# Fitting a minibinder to shikimate kinase

Our target is shikimate kinase from Hyphomicrobiales: MHVVLVGMMASGKSSIGKVLSKTMNIPFLDIDKEIEFHEKRSIKSIFENSGERYFRKLESKIIIENLKEKKSTVIALGGGAFLNAAVRKNVNEKSISVWLDVNIESIITRVKKNQNRPLVEKKSDEEIKKIYEKRLKYYEMSKIHIDCNKKTKTECAEEIIFKLKNTGINENN

We start from this 65-residue minibinder: ESEKEEWRRFLERMLRYLRERGASEETIAILESYMDALDDGTLAFDSDTLSDIIDLFFMIAEALE

This is the structural model for those sequences.
């Protein structure tokens, strides 16, 4: 059974996913890296030469194909991939979806710190917050919800494992 | 440099796409801040940064529908 991490950008999907992968002793898959491997070109090149619609279709295809693999894997999705109905259906049928819940204010703070930008327009933050709120209904369709606010990546990974064991959702062995 | 130019074309394409679809300057400002970071040399050229930009782009693009 796969474990699929979903959530907004900067929610820690990759970093928490790597910790979870090591602790559970199963592989970790970053979908964006898998896309580049499959296409033998960078994602930036895919956008430039094939476009945004092509990338989105390719992303969906690669996620669904990897969910068919028998070997249990920790998979980190791009933040928007779970909004696609076919992706969400396959994830919830073939894996245990885990939403890494970080509030939008914290996400915005993390993004701005990563950019090292001192000037912030509060009005643009409010518009991004509204967009984020429209996404919440899709993340709520995840099987497991983890509050990752004020927790380390290790603490989040430990809570995921705890909930996997205690919810009656069986790990494939 | 070649990688900086590749990132510039990538960001310019995304900003153009969103503006053409009617995104307000307020909505795209956080994505534009990645361009500012590129220009002043503070943008990390790594997969986490790329994934964050892609996610933000599609978040905005899908909200415009």
């Amino acid at each position: 059974m796969h474990v699929v991490l979903v959530g907004m950008m900067a929610s820690g999907k990759s970093s928490i996913g790597k910790v979870l992968s090591k602790t559970m002793n199963i592989p970790f898959l970053d979908i964006d890296k898998e896309i580049e491997f499959h296409e033998k070109r960078s994602i930036k090149s895919i956008f430039e030469n094939s476009g945004e619609r092509y990338f989105r279709k390719l992303e969906s295809k690669i996620i669904i194909e990897n969910l068919k693999e028998k070997k249990s894997t920790v998979i980190a999705l791009g933040g928007g991939a779970f909004l696609n109905a076919a992706v969400r259906k396959n994830v919830n049928e073939k894996s245990i979806s885990v939403w890494l819940d970080v509030n939008i204010e914290s996400i915005i703070t993390r993004v701005k710190k990563n950019q090292n930008r001192p000037l912030v327009e509060k009005k643009s933050d409010e518009e991004i917050k509204k967009i984020y709120e429209k996404r919440l209904k899709y993340y709520e369709m995840s099987k497991i919800h983890i509050d990752c606010n004020k927790k380390t990546k290790t603490e989040c990974a430990e809570e995921i494992i705890f909930k996997l064991k205690n919810t009656g959702i069986n790990e494939n062995n | 440099e070649s990688e900086k130019e590749e990132w510039r074309r990538f960001l310019e394409r995304m900003l153009r796409y969103l503006r053409e679809r009617g995104a307000s300057e307020e909505t795209i400002a956080i994505l534009e801040s990645y361009m500012d970071a590129l220009d002043d040399g503070t943008l990390a050229f790594d997969s986490d940064t790329l994934s964050d930009i892609i996610d933000l782009f599609f978040m905005i693009a899908e909200a415009l529908e």

Let's walk around the site. The binder's first helix lies against target K44, F47, E48 and E52. Its second meets target V111, Q115, R117 and I128. Its third reaches both target F47 and the target loops carrying M9 and G79. Every structure and binding outcome here is computed rather than measured.

Each variant is built on, and compared with, the best design so far, which we'll call the template.

## The Q115 loop and the F47 patch

We begin with I30F+S33G, which comes out far behind in the prediction. Binder I30 sits against target V111 and I128, and binder S33 hydrogen-bonds to target Q115. The variant cannot be placed reliably. The ring may be too bulky, or glycine may cost the bond and loosen the helix.

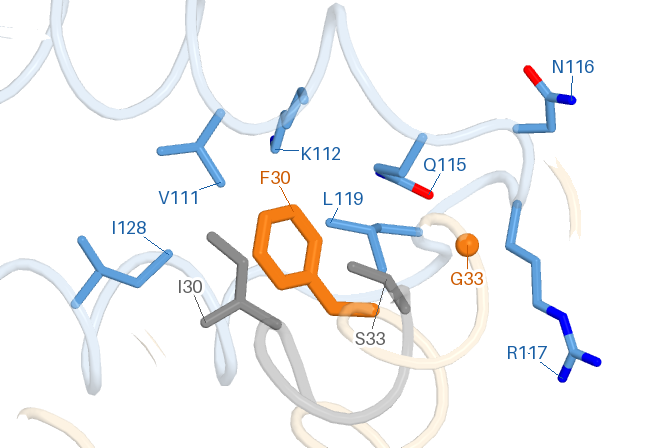
I30F+S33G near target V111, Q115 and I128, with old side chains gray, new ones orange and target residues blue. Each close-up shows one of several predicted models, with close polar atoms joined by dashes; the text counts only contacts that most of the models share.

F10D+I54M is predicted to impair binding severely. In the template, F10 rests on target K44 and F47, and I54 on target I43, F47 and F55. No dependable complex emerges after the edits. A charge on this greasy patch is plausibly costly, though methionine may share the blame.

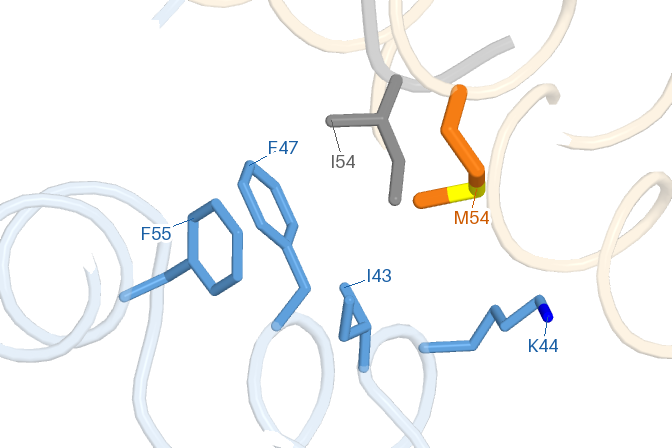
I54M beside target I43, K44, F47 and F55.

With L56I, predicted binding is about unchanged. Leucine only grazes target M9 and I128, while isoleucine settles against M9. That closer contact brings no evident gain, so we keep the starting template.

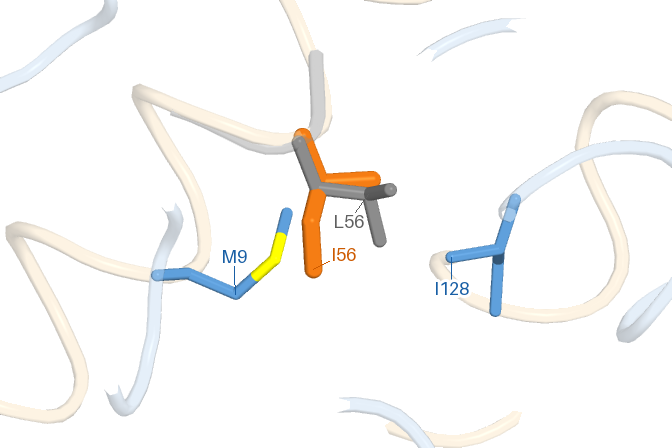
L56I with target M9 and I128.

F10M comes out behind in the prediction. Methionine touches target K44 and F47 just as phenylalanine does, so the contacts don't explain the loss. Perhaps a flexible chain costs more to hold still than a ring.

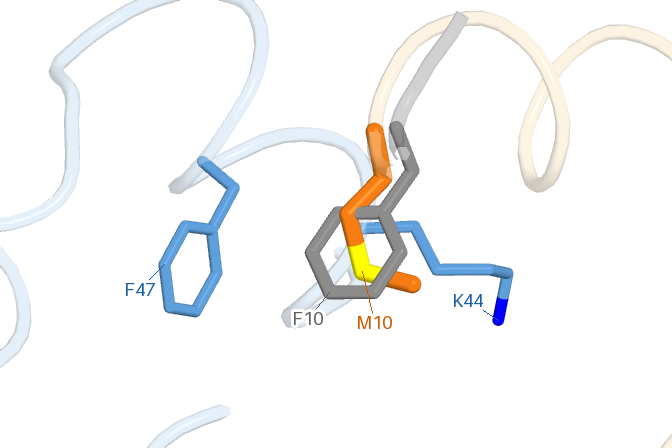
F10M beside target K44 and F47.

S33N+L56I is predicted to improve binding and becomes the template. Asparagine keeps serine's hydrogen bond and contact with target Q115 and also reaches target R117. Binder I56 again meets target M9, while binder E6 loses its bond to target S42. Since L56I alone makes little difference, the longer polar side chain at 33 is the likelier contributor.

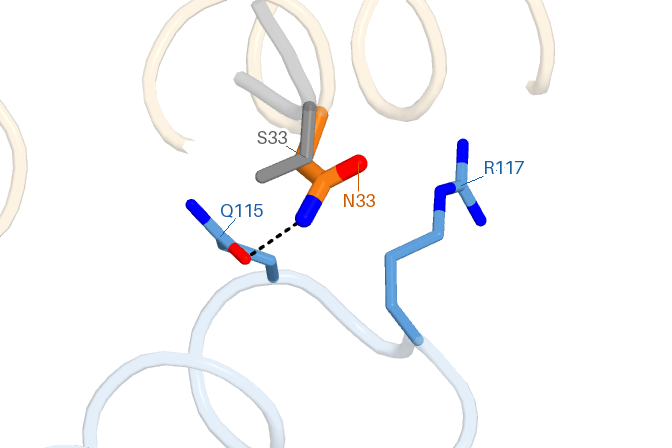
S33N with target Q115 and R117.

F10M+I56V falls far behind in the prediction. Both positions keep their partners, but elsewhere binder N33, S51 and M59 lose contact or bonding with target R117, D32 and I128, respectively. Binder R21 also nears the like-charged target R53, although the bond to target S42 returns. These scattered changes may add to the cost of F10M.

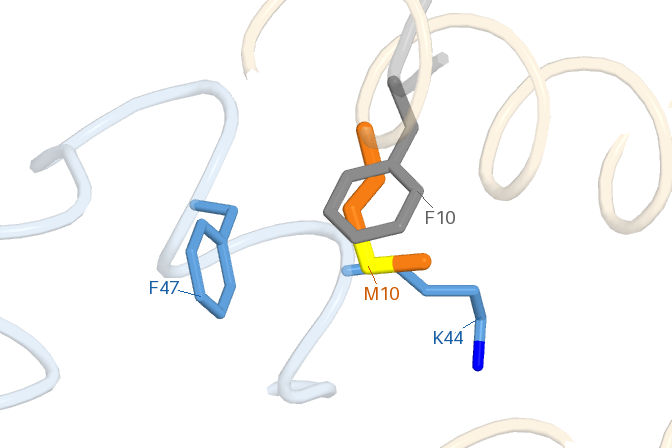
F10M, from F10M+I56V, near target K44 and F47.

For F58K, the prediction is a large loss of binding. The binder's ring nestles among target F47, E52, F55 and R56, whereas the lysine variant finds no convincing placement. Lysine could in principle pair with E52, but this pocket seems to need a broad nonpolar surface, and R56 may repel it.

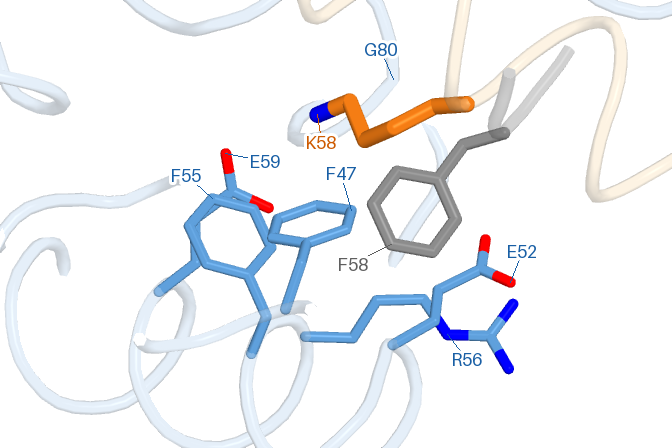
F58K among target F47, E52, F55 and R56.

F10L comes out about level in the prediction, and we keep F10. Leucine preserves the contacts with target K44 and F47, and binder R13 now leans against target E52. So a ring appears optional here. Branched leucine may fill the space better than flexible methionine.

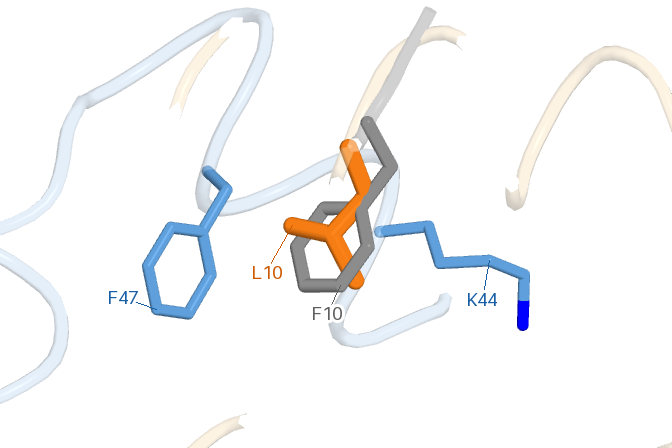
F10L next to target K44 and F47.

## The charged rim and the I128 helix

D40Y+L50V is predicted to weaken binding greatly. Binder D40 forms a salt bridge with target R117, while tyrosine finds no lasting partner. Binder L50 touches target I43 and K44, while the shorter valine reaches only I43. Either loss could matter.

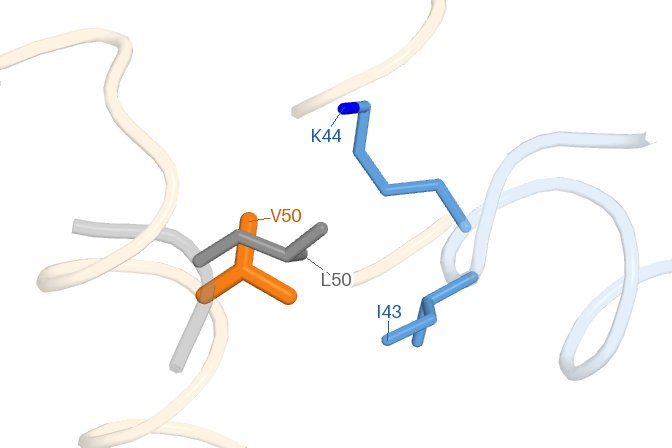
L50V with target I43 and K44.

Next is I56F+M59W, which lands far behind in the prediction. Binder I56 and M59 both touch target M9, and M59 extends to target I128, I131 and R135. With both enlarged, the binder's position becomes uncertain, possibly because the rings crowd this space.

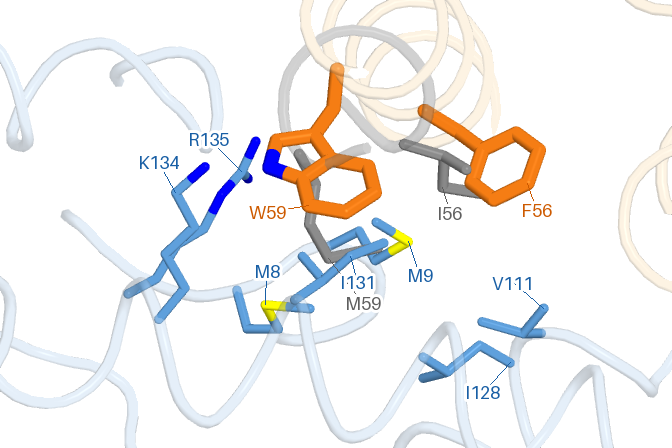
I56F+M59W among target M9, I128, I131 and R135.

R9E+N33H sharply impairs predicted binding. The template pairs R9 with target E48 and sets N33 against target Q115 and R117, but the variant gives no trustworthy complex. Glutamate would face another acid, and histidine may fit the loop less well than asparagine. We can't separate those effects.

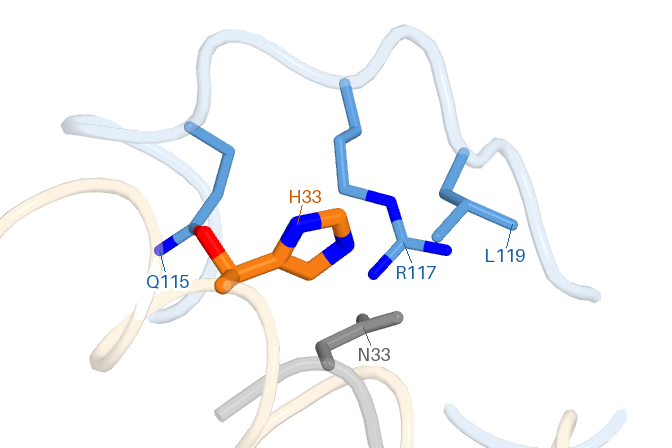
N33H near target Q115, R117 and L119.

M14P+D36N also trails by a wide margin in the prediction. Binder M14 touches target F47, and binder D36 has a backbone hydrogen bond with target R117. The variant has no reliable placement. Proline tends to break helices, making it a natural suspect, though it isn't tested alone.

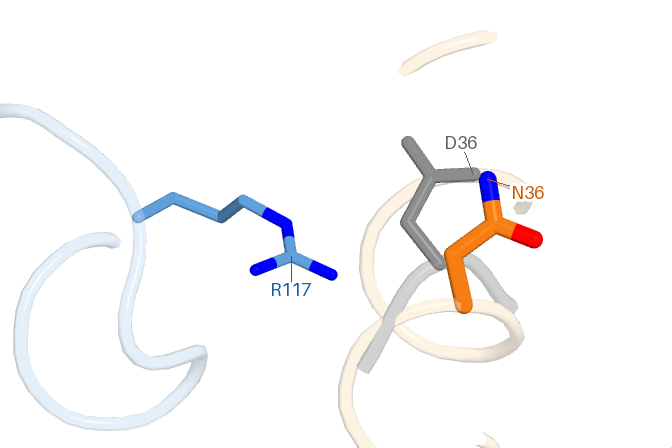
D36N near target R117, with the variant laid onto the template's pose.

E26D+I60V comes out behind in the prediction. Though shorter, binder residue 26 still meets target K123, and residue 60 still just brushes target I131. The losses lie elsewhere: binder I30, M59 and A63 part from target V111, I128 and I131, respectively. That suggests a looser fit along this side.

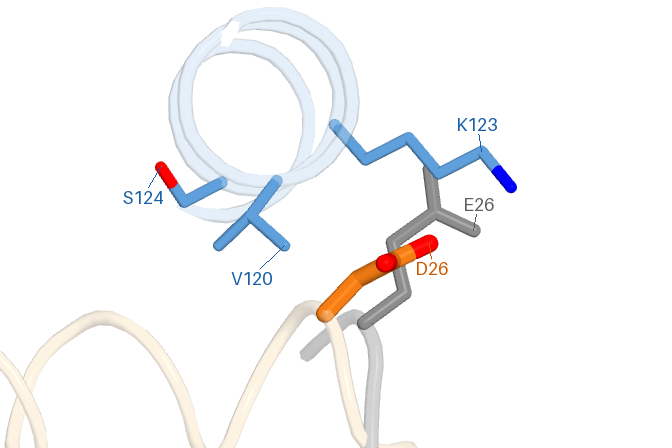
E26D beside target V120, K123 and S124.

## The G79 pocket and its flanks

Y17R+D55F comes out ahead in the prediction, and both edits carry forward. Where tyrosine simply touches target E52, arginine forms a salt bridge. Binder D55 hydrogen-bonds to the backbone of target M9 and G80 and pairs with target R135. Phenylalanine trades those bonds for contact with target M8, M9, G79, G80, I131 and Y139.

The binder also shifts. Its E6 regains the bond to target S42, its E26 pairs with target K123, its I30 leaves target V111 and Q115 for E127, and its N33 leaves target R117. The gain could reflect charge pairing, filling a partly nonpolar pocket, or the shift itself.

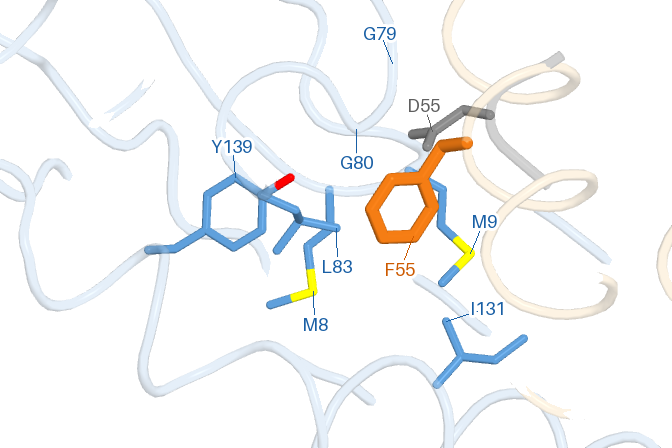
D55F among target M8, M9, G79, G80, I131 and Y139.

I30M is predicted to impair binding heavily. Isoleucine now lies against target E127 and I128, and with methionine no convincing complex forms. Both are hydrophobic, as is the phenylalanine we saw earlier, so the compact, branched shape is probably what suits this spot.

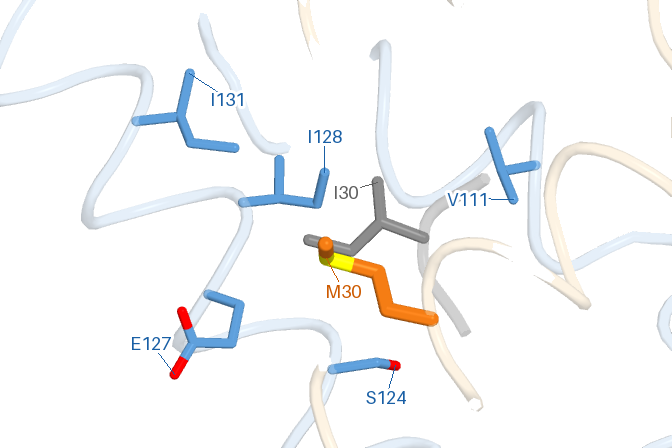
I30M near target V111, E127, I128 and I131.

R13Y improves predicted binding and joins the template. Tyrosine keeps arginine's contacts with target F47 and E48, including the hydrogen bond to the F47 backbone, and replaces the salt bridge to target E52 with a hydrogen bond. Binder R9 and T27 gain contact with target E48 and E127, respectively, while the salt bridge to target K123 goes. A rigid ring with a polar tip may suit this mixed surface better.

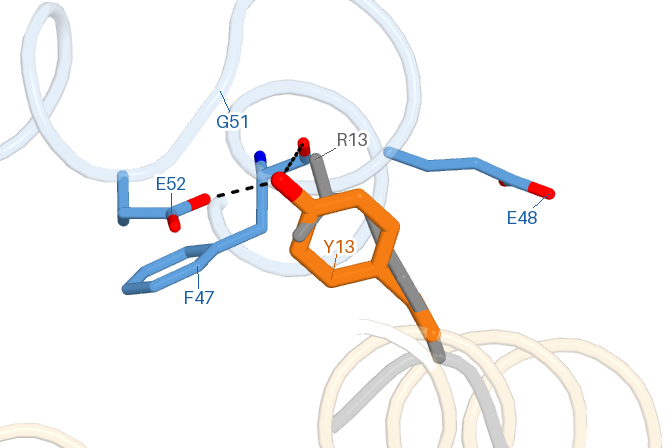
R13Y with target F47, E48, G51 and E52.

## The backbone around G12

T27L+D48E leaves predicted binding about the same, so the template stays. Leucine, like threonine, touches target E127. Binder D48 hydrogen-bonds to the backbone of target K13, S14 and S15 and to the S15 side chain, whereas glutamate bonds only to the target G12 backbone. Binder S47 loses its bond to target D30, and binder E26 regains its salt bridge with target K123. The contacts don't readily explain so even a result.

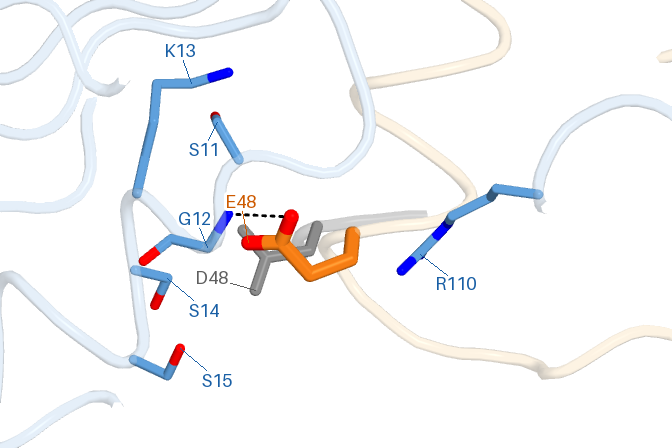
D48E beside target G12, K13, S14 and S15.

## The whole interface

The best design carries R13Y+Y17R+S33N+D55F+L56I. It comes out far ahead of the start in the prediction, with a confidently modelled interface.

Here is its sequence: ESEKEEWRRFLEYMLRRLRERGASEETIAILENYMDALDDGTLAFDSDTLSDIIFIFFMIAEALE

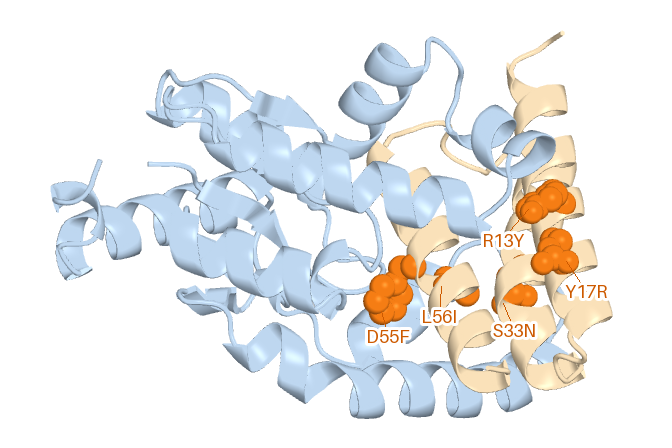
The final complex, with the target pale blue, the binder pale orange and side chains that differ from the start as orange spheres.

So what does this target want? The predictions favor a nonpolar cover over target F47, supplied by binder F10, M14, I54, F57 and F58, with leucine acceptable at 10. They favor isoleucine at binder position 30, against target I128. Facing the acidic target E48 and E52, they favor binder R9 and Y13, along with R17 when it accompanies a phenylalanine at binder position 55 in the pocket by target G79. Asparagine at binder position 33 appears to suit the target's Q115 loop.

The predictions disfavor lysine at binder position 58 and methionine at 10 or 30. Less certainly, because these edits come in pairs, they also argue against acids at 9 or 10, proline in the first helix, large rings at 56 and 59 together, and shorter side chains at 26, 50 or 60.